# Substitutions in a minibinder against a TipAS domain protein

The target is a TipAS antibiotic-recognition domain-containing protein from Streptococcus hyointestinalis.

Target sequence: MLSYTKEEVLAFQKEAKEKWGDTEAYQDFAKRTQEELPSAVDDLRLLFASFGRMQDLPADTEEVQAQVKALKDYISEHFYECTDDILKGLGELYVTDQRFTDFIDQSGGRGTANYVNKAIAIYVK

Starting binder: MSKKEIKKRIKEIEAIIDILRELLKALKEMNPSEMSEEEIEYYFIYYLYYMAKKRILKKLKKKLKQ

Backbone model:
Amino acid sequence: MLSYTKEEVLAFQKEAKEKWGDTEAYQDFAKRTQEELPSAVDDLRLLFASFGRMQDLPADTEEVQAQVKALKDYISEHFYECTDDILKGLGELYVTDQRFTDFIDQSGGRGTANYVNKAIAIYVK
Amino acid sequence: MSKKEIKKRIKEIEAIIDILRELLKALKEMNPSEMSEEEIEYYFIYYLYYMAKKRILKKLKKKLKQ
């Protein structure tokens, strides 16, 4: 499987703008991501940082389970309805895709993504 | 919303999904050690947008069939 370099990713983004840049769909997408992305990143990093500070607690404690609910509610409010089935899948993705693991562990410290998955698995039980 | 408006919205959402799918594919295939913190952030957020747009598309296609 071919790996993309940073330059290839940037060239792909430029090609997408050239191909769809005049469409209302692309313009709405570009505007929305420019306006929303920095805030969403900050919010998610704070949510995962809280998980990171909780790692000494058993994952089934009330405080940890409330944090799972806060994550679920944030995704539902800002992206799309996050059902328990979707949340379970996200928890598993966070530990199987290194890029998700890296985002979460950078936010909450080493082991946070694994802890989040454990807490989610308890929540959706 | 009329069937004409639903069809227009479907085409718009499909274009956004195509953009997101290709961006996510490109980012997923990067060597993780070469990804900046910003690129990791884009991957995380674009995945959530992609999921959102896929759900909207499914609902619109269902409305069109009714």

All structures and outcomes here are computed predictions, untested by experiment.

## Mutant 1

Problem: Could changing the binder's methionine 30 to leucine and glutamate 41 to valine boost binding?

Solution: No, predicted binding falls sharply. Originally, loop residue Met30 touches target Lys6, Val9 and Arg99, while Glu41, in the second helix, forms a salt bridge with target Arg45. Valine cannot pair charges, but the mutant has no reliable modelled placement, leaving the cause uncertain. The starting design remains the template, the best so far.

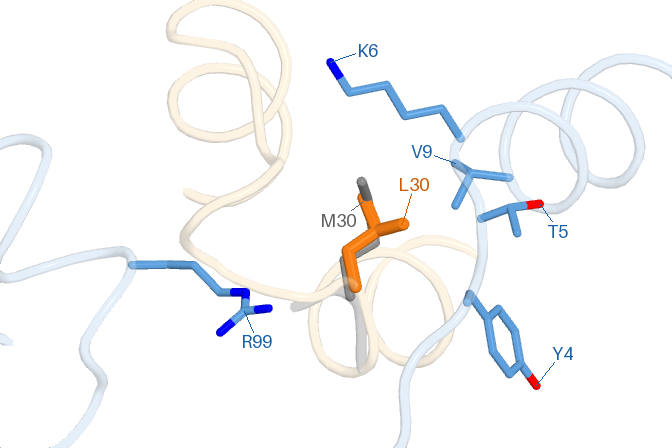
Methionine 30 to leucine near target Lys6, Val9 and Arg99, with the old side chain gray, the new orange and target residues blue. Here and below, any dashes link polar atoms that lie close in one sampled model; only those that persist from model to model count as bonds in the text.

## Mutant 2

Problem: Does changing lysine 28 to phenylalanine and lysine 59 to leucine gain or lose affinity relative to the template?

Solution: It loses predicted affinity. Binder position 28 keeps its backbone hydrogen bond to target Arg99, and position 59 makes no lasting contact either way, so the contacts leave the loss unexplained.

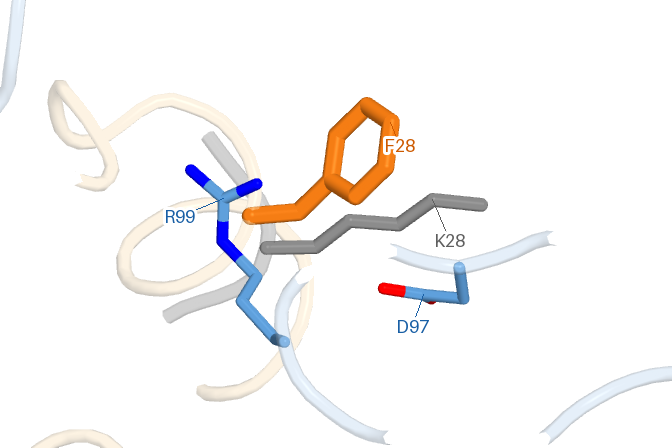
Lysine 28 to phenylalanine near target Asp97 and Arg99.

## Mutant 3

Problem: Is isoleucine 16 to tyrosine with glutamate 38 to arginine an upgrade?

Solution: Yes, a predicted upgrade, and this becomes the template. In the binder's first helix, Tyr16 keeps isoleucine's contact with target Phe29 and trades Ala25 for Asp28. Position 38, previously unengaged, now touches target Tyr4 and pairs with Glu8. Either the aromatic ring or the reversed charge could be responsible.

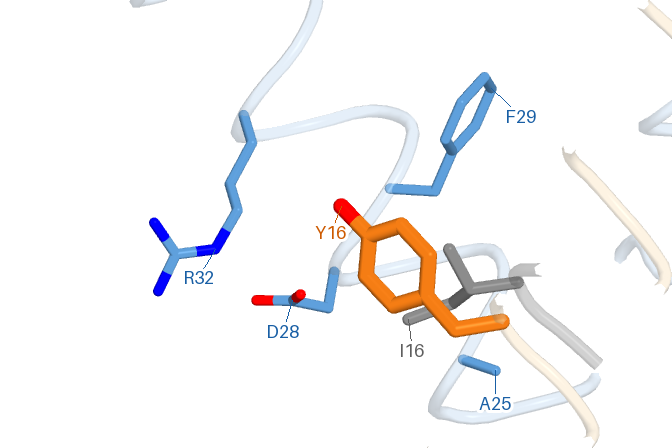
Isoleucine 16 to tyrosine near target Ala25, Asp28 and Phe29.

## Mutant 4

Problem: Does methionine 35 to phenylalanine with glutamate 41 to methionine hurt binding?

Solution: Yes, predicted binding suffers badly. In the template, loop residue Met35 rests against target Arg99, and Glu41 bonds to target Tyr4 and Arg45. Removing that acid is again a suspect, though this mutant cannot be placed confidently.

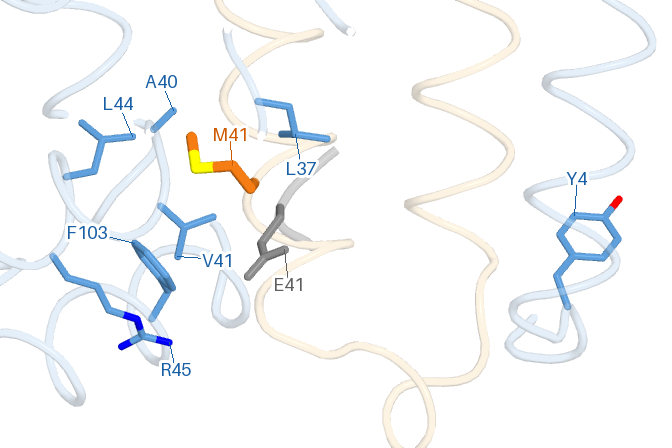
Glutamate 41 to methionine near target Tyr4, Val41, Arg45 and Phe103.

## Mutant 5

Problem: Where does glutamate 29 to lysine with tyrosine 49 to tryptophan stand against the template?

Solution: Ahead in predicted binding, so both substitutions carry forward. Binder Tyr49 touches only target Phe79, whereas the larger tryptophan also reaches Phe29, Arg32, Thr33 and Leu37. Position 29 has no persistent contact before or after, making broader packing the likelier, though unisolated, explanation.

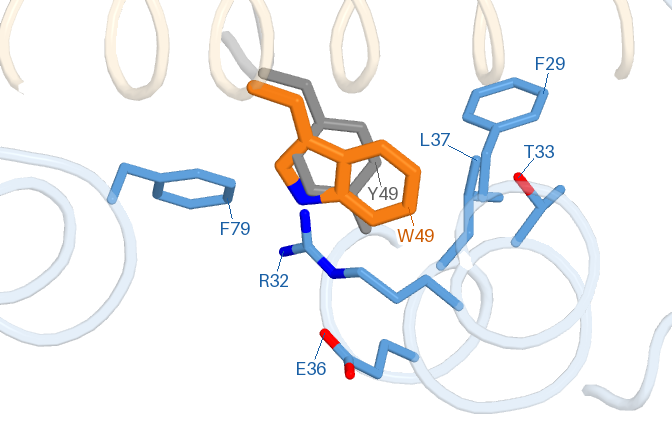
Tyrosine 49 to tryptophan near target Phe29, Arg32, Thr33, Leu37 and Phe79.

## Mutant 6

Problem: With glutamate 37 to aspartate and glutamate 41 to threonine, is binding tightened or loosened?

Solution: Loosened, the prediction suggests. Both binder glutamates form salt bridges with target Arg45. The shorter Asp37 instead hydrogen-bonds to target Gln106, and neutral Thr41 offers Arg45 only a hydrogen bond. Losing both charge pairs plausibly costs affinity.

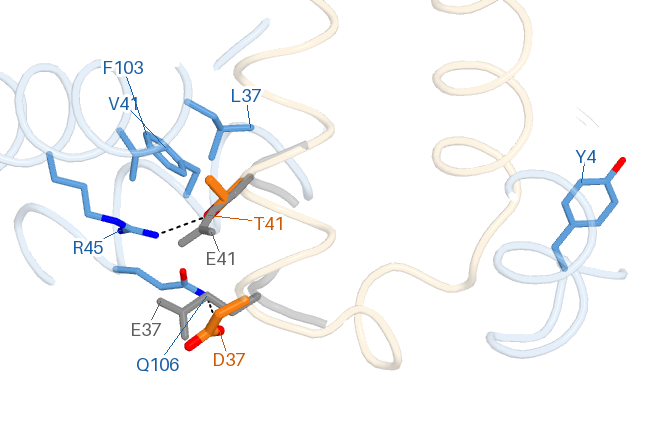
Glutamate 41 to threonine and glutamate 37 to aspartate near target Arg45 and Gln106.

## Mutant 7

Problem: Could methionine 30 to arginine with glutamate 37 to glycine boost binding?

Solution: No, predicted binding stays about level, and the template stands. Binder Arg30 preserves the backbone hydrogen bond to target Arg99. Gly37 gives up its salt bridge with target Arg45, which seems dispensable while binder Glu41 remains.

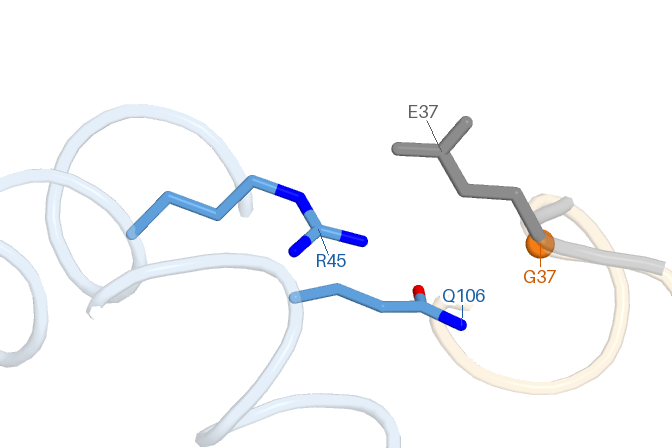
Glutamate 37 to glycine near target Arg45 and Gln106.

## Mutant 8

Problem: Does changing phenylalanine 44 to valine and tyrosine 46 to valine gain or lose affinity?

Solution: Neither; predicted affinity is roughly conserved, and the template stays. Binder Val44 keeps target Phe100 and Phe103 but loses Leu44, Phe48, Tyr94 and Ile104. Val46 loses tyrosine's packing and its hydrogen bonds to target Gln13 and Thr33. The contacts do not explain this tolerance.

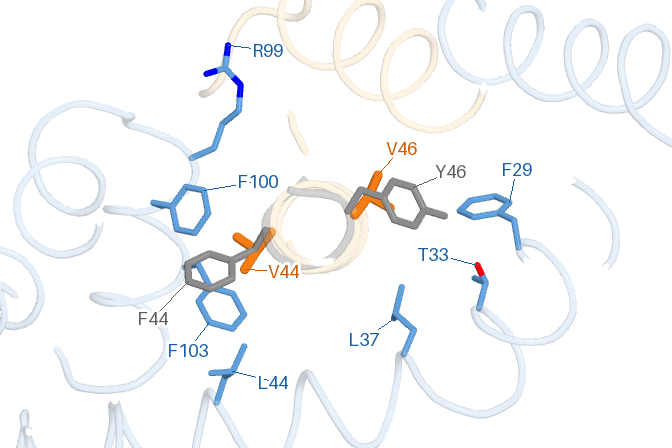
Phenylalanine 44 to valine and tyrosine 46 to valine near target Thr33, Phe100 and Phe103.

## Mutant 9

Problem: Is phenylalanine 44 to leucine with tryptophan 49 to phenylalanine an upgrade?

Solution: No, a large predicted downgrade. Binder Leu44 retains only target Phe100 and Phe103, and Phe49 only target Phe79. Since valine at 44 sheds the same contacts in a tolerated mutant, losing tryptophan's reach is the likelier cause.

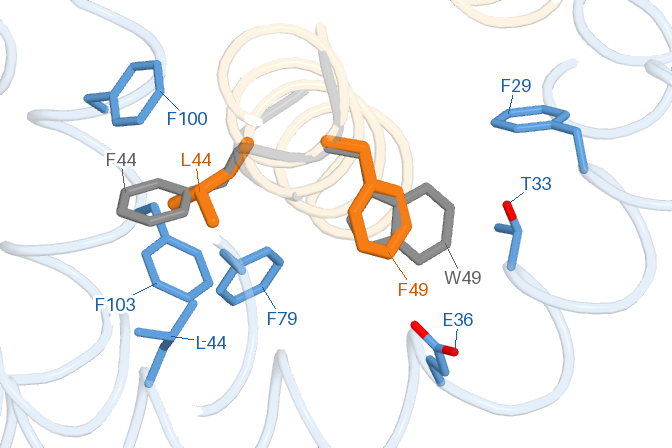
Phenylalanine 44 to leucine and tryptophan 49 to phenylalanine near target Phe79, Phe100 and Phe103.

## Mutant 10

Problem: Does isoleucine 40 to methionine with glutamate 41 to glutamine hurt binding?

Solution: Yes, it hurts predicted binding. Binder Met40 keeps target Asp102 but loses Phe103. Gln41, glutamate's uncharged counterpart, still lies against target Val41 and Phe103 but bonds to neither Arg45 nor Tyr4. This suggests shape alone is insufficient at 41, although Met40 may contribute.

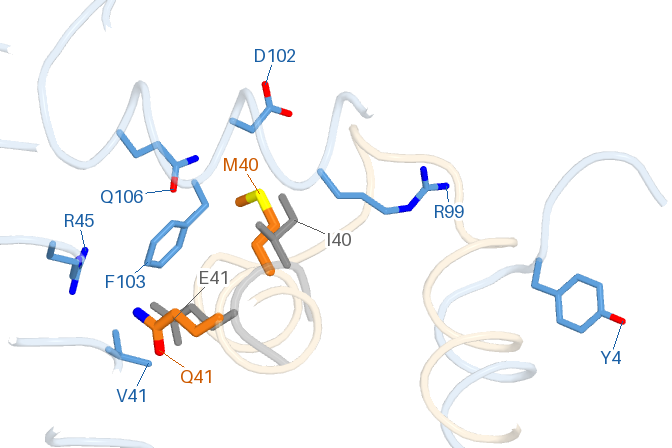
Glutamate 41 to glutamine and isoleucine 40 to methionine near target Arg45, Asp102 and Phe103.

## Mutant 11

Problem: Where does glutamate 12 to tyrosine with leucine 23 to tyrosine stand against the template?

Solution: Ahead in predicted binding, and it becomes the template. Binder Tyr12 replaces an unengaged acid, lying against target Glu24, Ala25 and Asp28 and hydrogen-bonding to Asp28. A neutral ring plausibly suits this acidic patch better. Tyr23 adds target Phe12 and Gln13 to leucine's Ala16 and Phe29. Either substitution may supply the gain.

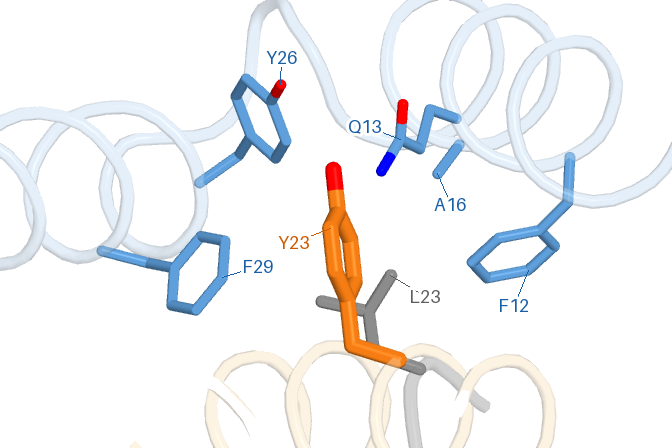
Leucine 23 to tyrosine near target Phe12, Gln13, Ala16 and Phe29.

## Mutant 12

Problem: With lysine 28 to arginine and isoleucine 40 to leucine, is binding tightened or loosened?

Solution: Seemingly neither, by prediction, so the template stays. Binder Arg28 keeps lysine's charge and its contacts with target Arg99. Leu40 exchanges target Phe103 for Arg99 and Asp102, perhaps an even trade.

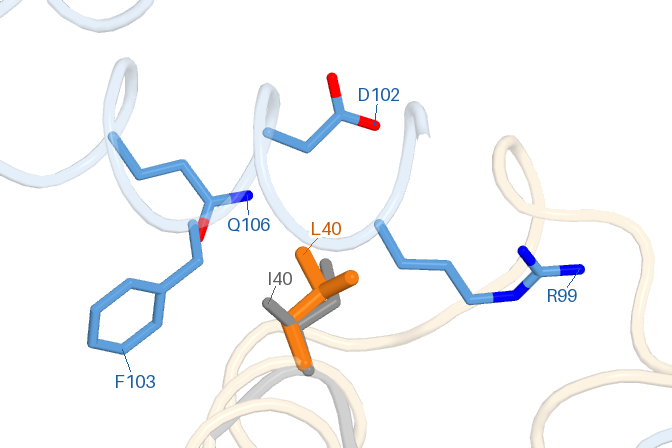
Isoleucine 40 to leucine near target Arg99, Asp102 and Phe103.

## Mutant 13

Problem: Could tyrosine 42 to arginine with tyrosine 47 to methionine boost binding?

Solution: No, predicted binding holds about steady, and neither is kept. Binder Arg42 only grazes target Thr33 and Leu37, where tyrosine packs. Met47 keeps target Phe100 but loses Leu93. Neither ring appears essential.

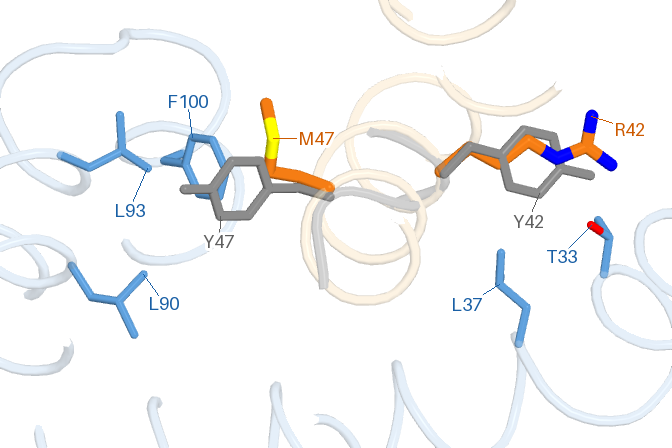
Tyrosine 47 to methionine and tyrosine 42 to arginine near target Thr33, Leu37, Leu93 and Phe100.

## Mutant 14

Problem: Does changing glutamate 22 to lysine and alanine 26 to proline gain or lose affinity?

Solution: Neither; predicted affinity barely moves, and the template remains. Binder position 22 shifts from target Phe12 and Trp20 to Glu15 and Ala16. Pro26 adds target Tyr4 and Val9, while binder Tyr23 loses target Phe12 and Ala16. The changes may cancel.

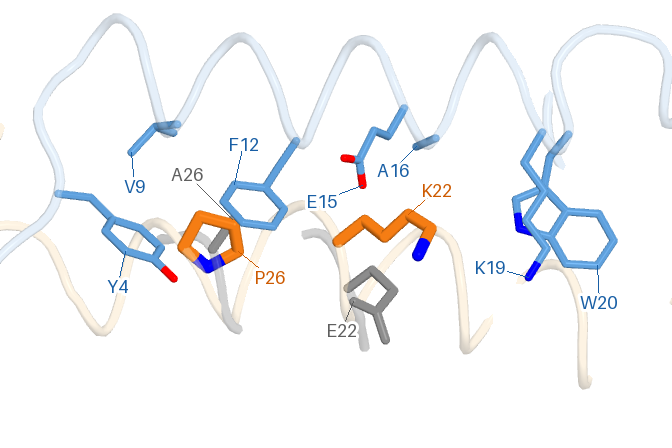
Glutamate 22 to lysine and alanine 26 to proline near target Val9, Phe12, Glu15 and Ala16.

## Mutant 15

Problem: Is aspartate 18 to phenylalanine with glutamate 41 to phenylalanine an upgrade?

Solution: No, a steep predicted downgrade. Binder Phe18 settles against target Trp20, which aspartate only brushes. Phe41 still touches target Val41, Arg45 and Phe103 but cannot form the salt bridge, the probable weakness.

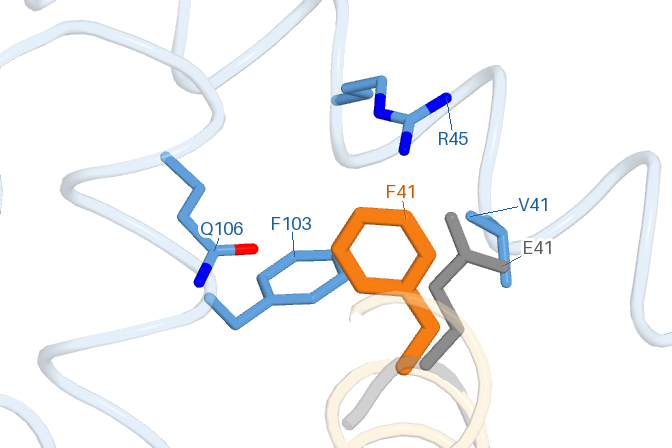
Glutamate 41 to phenylalanine near target Val41, Arg45 and Phe103.

## Mutant 16

Problem: Does glutamate 37 to leucine with glutamate 41 to aspartate hurt binding?

Solution: No, predicted binding is essentially unchanged, and the template stands. Binder Leu37 trades its salt bridge for contact with target Gln106. Asp41 loses target Phe103 but still pairs with Arg45. It is the only tolerated replacement tried at 41 and the only acidic one, suggesting charge matters most.

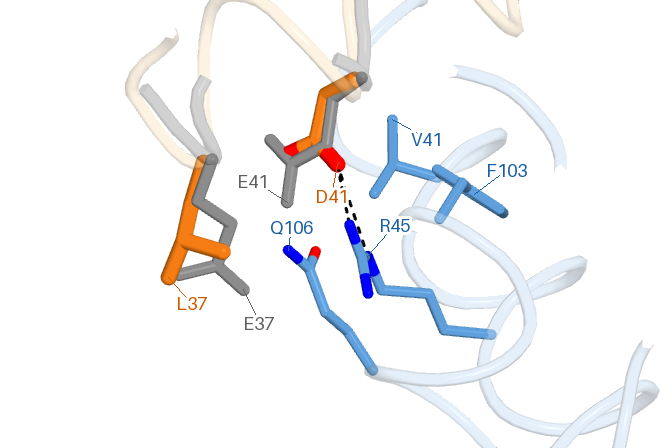
Glutamate 41 to aspartate and glutamate 37 to leucine near target Arg45 and Gln106.

## What the predictions favor

Mutant 11 is the best overall, with far stronger predicted binding than the start. It carries Tyr12, Tyr16, Tyr23, Lys29, Arg38 and Trp49.

Final binder: MSKKEIKKRIKYIEAYIDILREYLKALKKMNPSEMSEREIEYYFIYYLWYMAKKRILKKLKKKLKQ

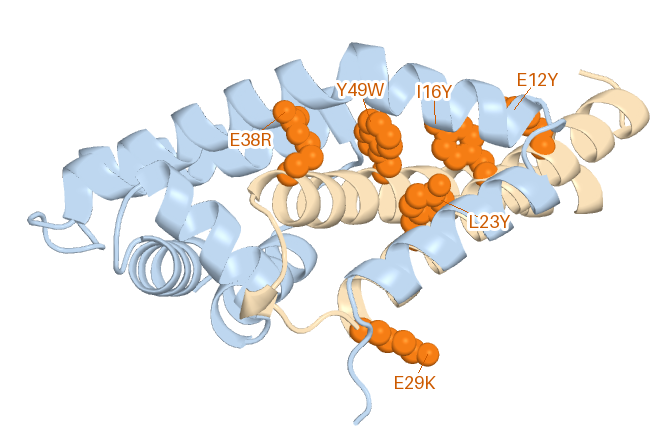
The final complex, target pale blue and binder pale orange, with side chains differing from the start as orange spheres.

Because substitutions come in pairs, individual preferences are inferences. The predictions favor an acid at binder position 41 facing target Arg45, and tryptophan at 49 spanning target Arg32, Thr33, Leu37 and Phe79. Along the first helix, they favor tyrosines at 12, 16 and 23, covering the target surface from Phe12 to Phe29.

Binder Phe44 fills a hydrophobic pocket around target Phe100 and Phe103, although one mutant tolerates shrinking both it and Tyr46. Positions 37, 42 and 47 also appear permissive. The changes to avoid are neutralizing position 41, shrinking Trp49, and replacing Lys28 and Lys59 together with hydrophobic residues.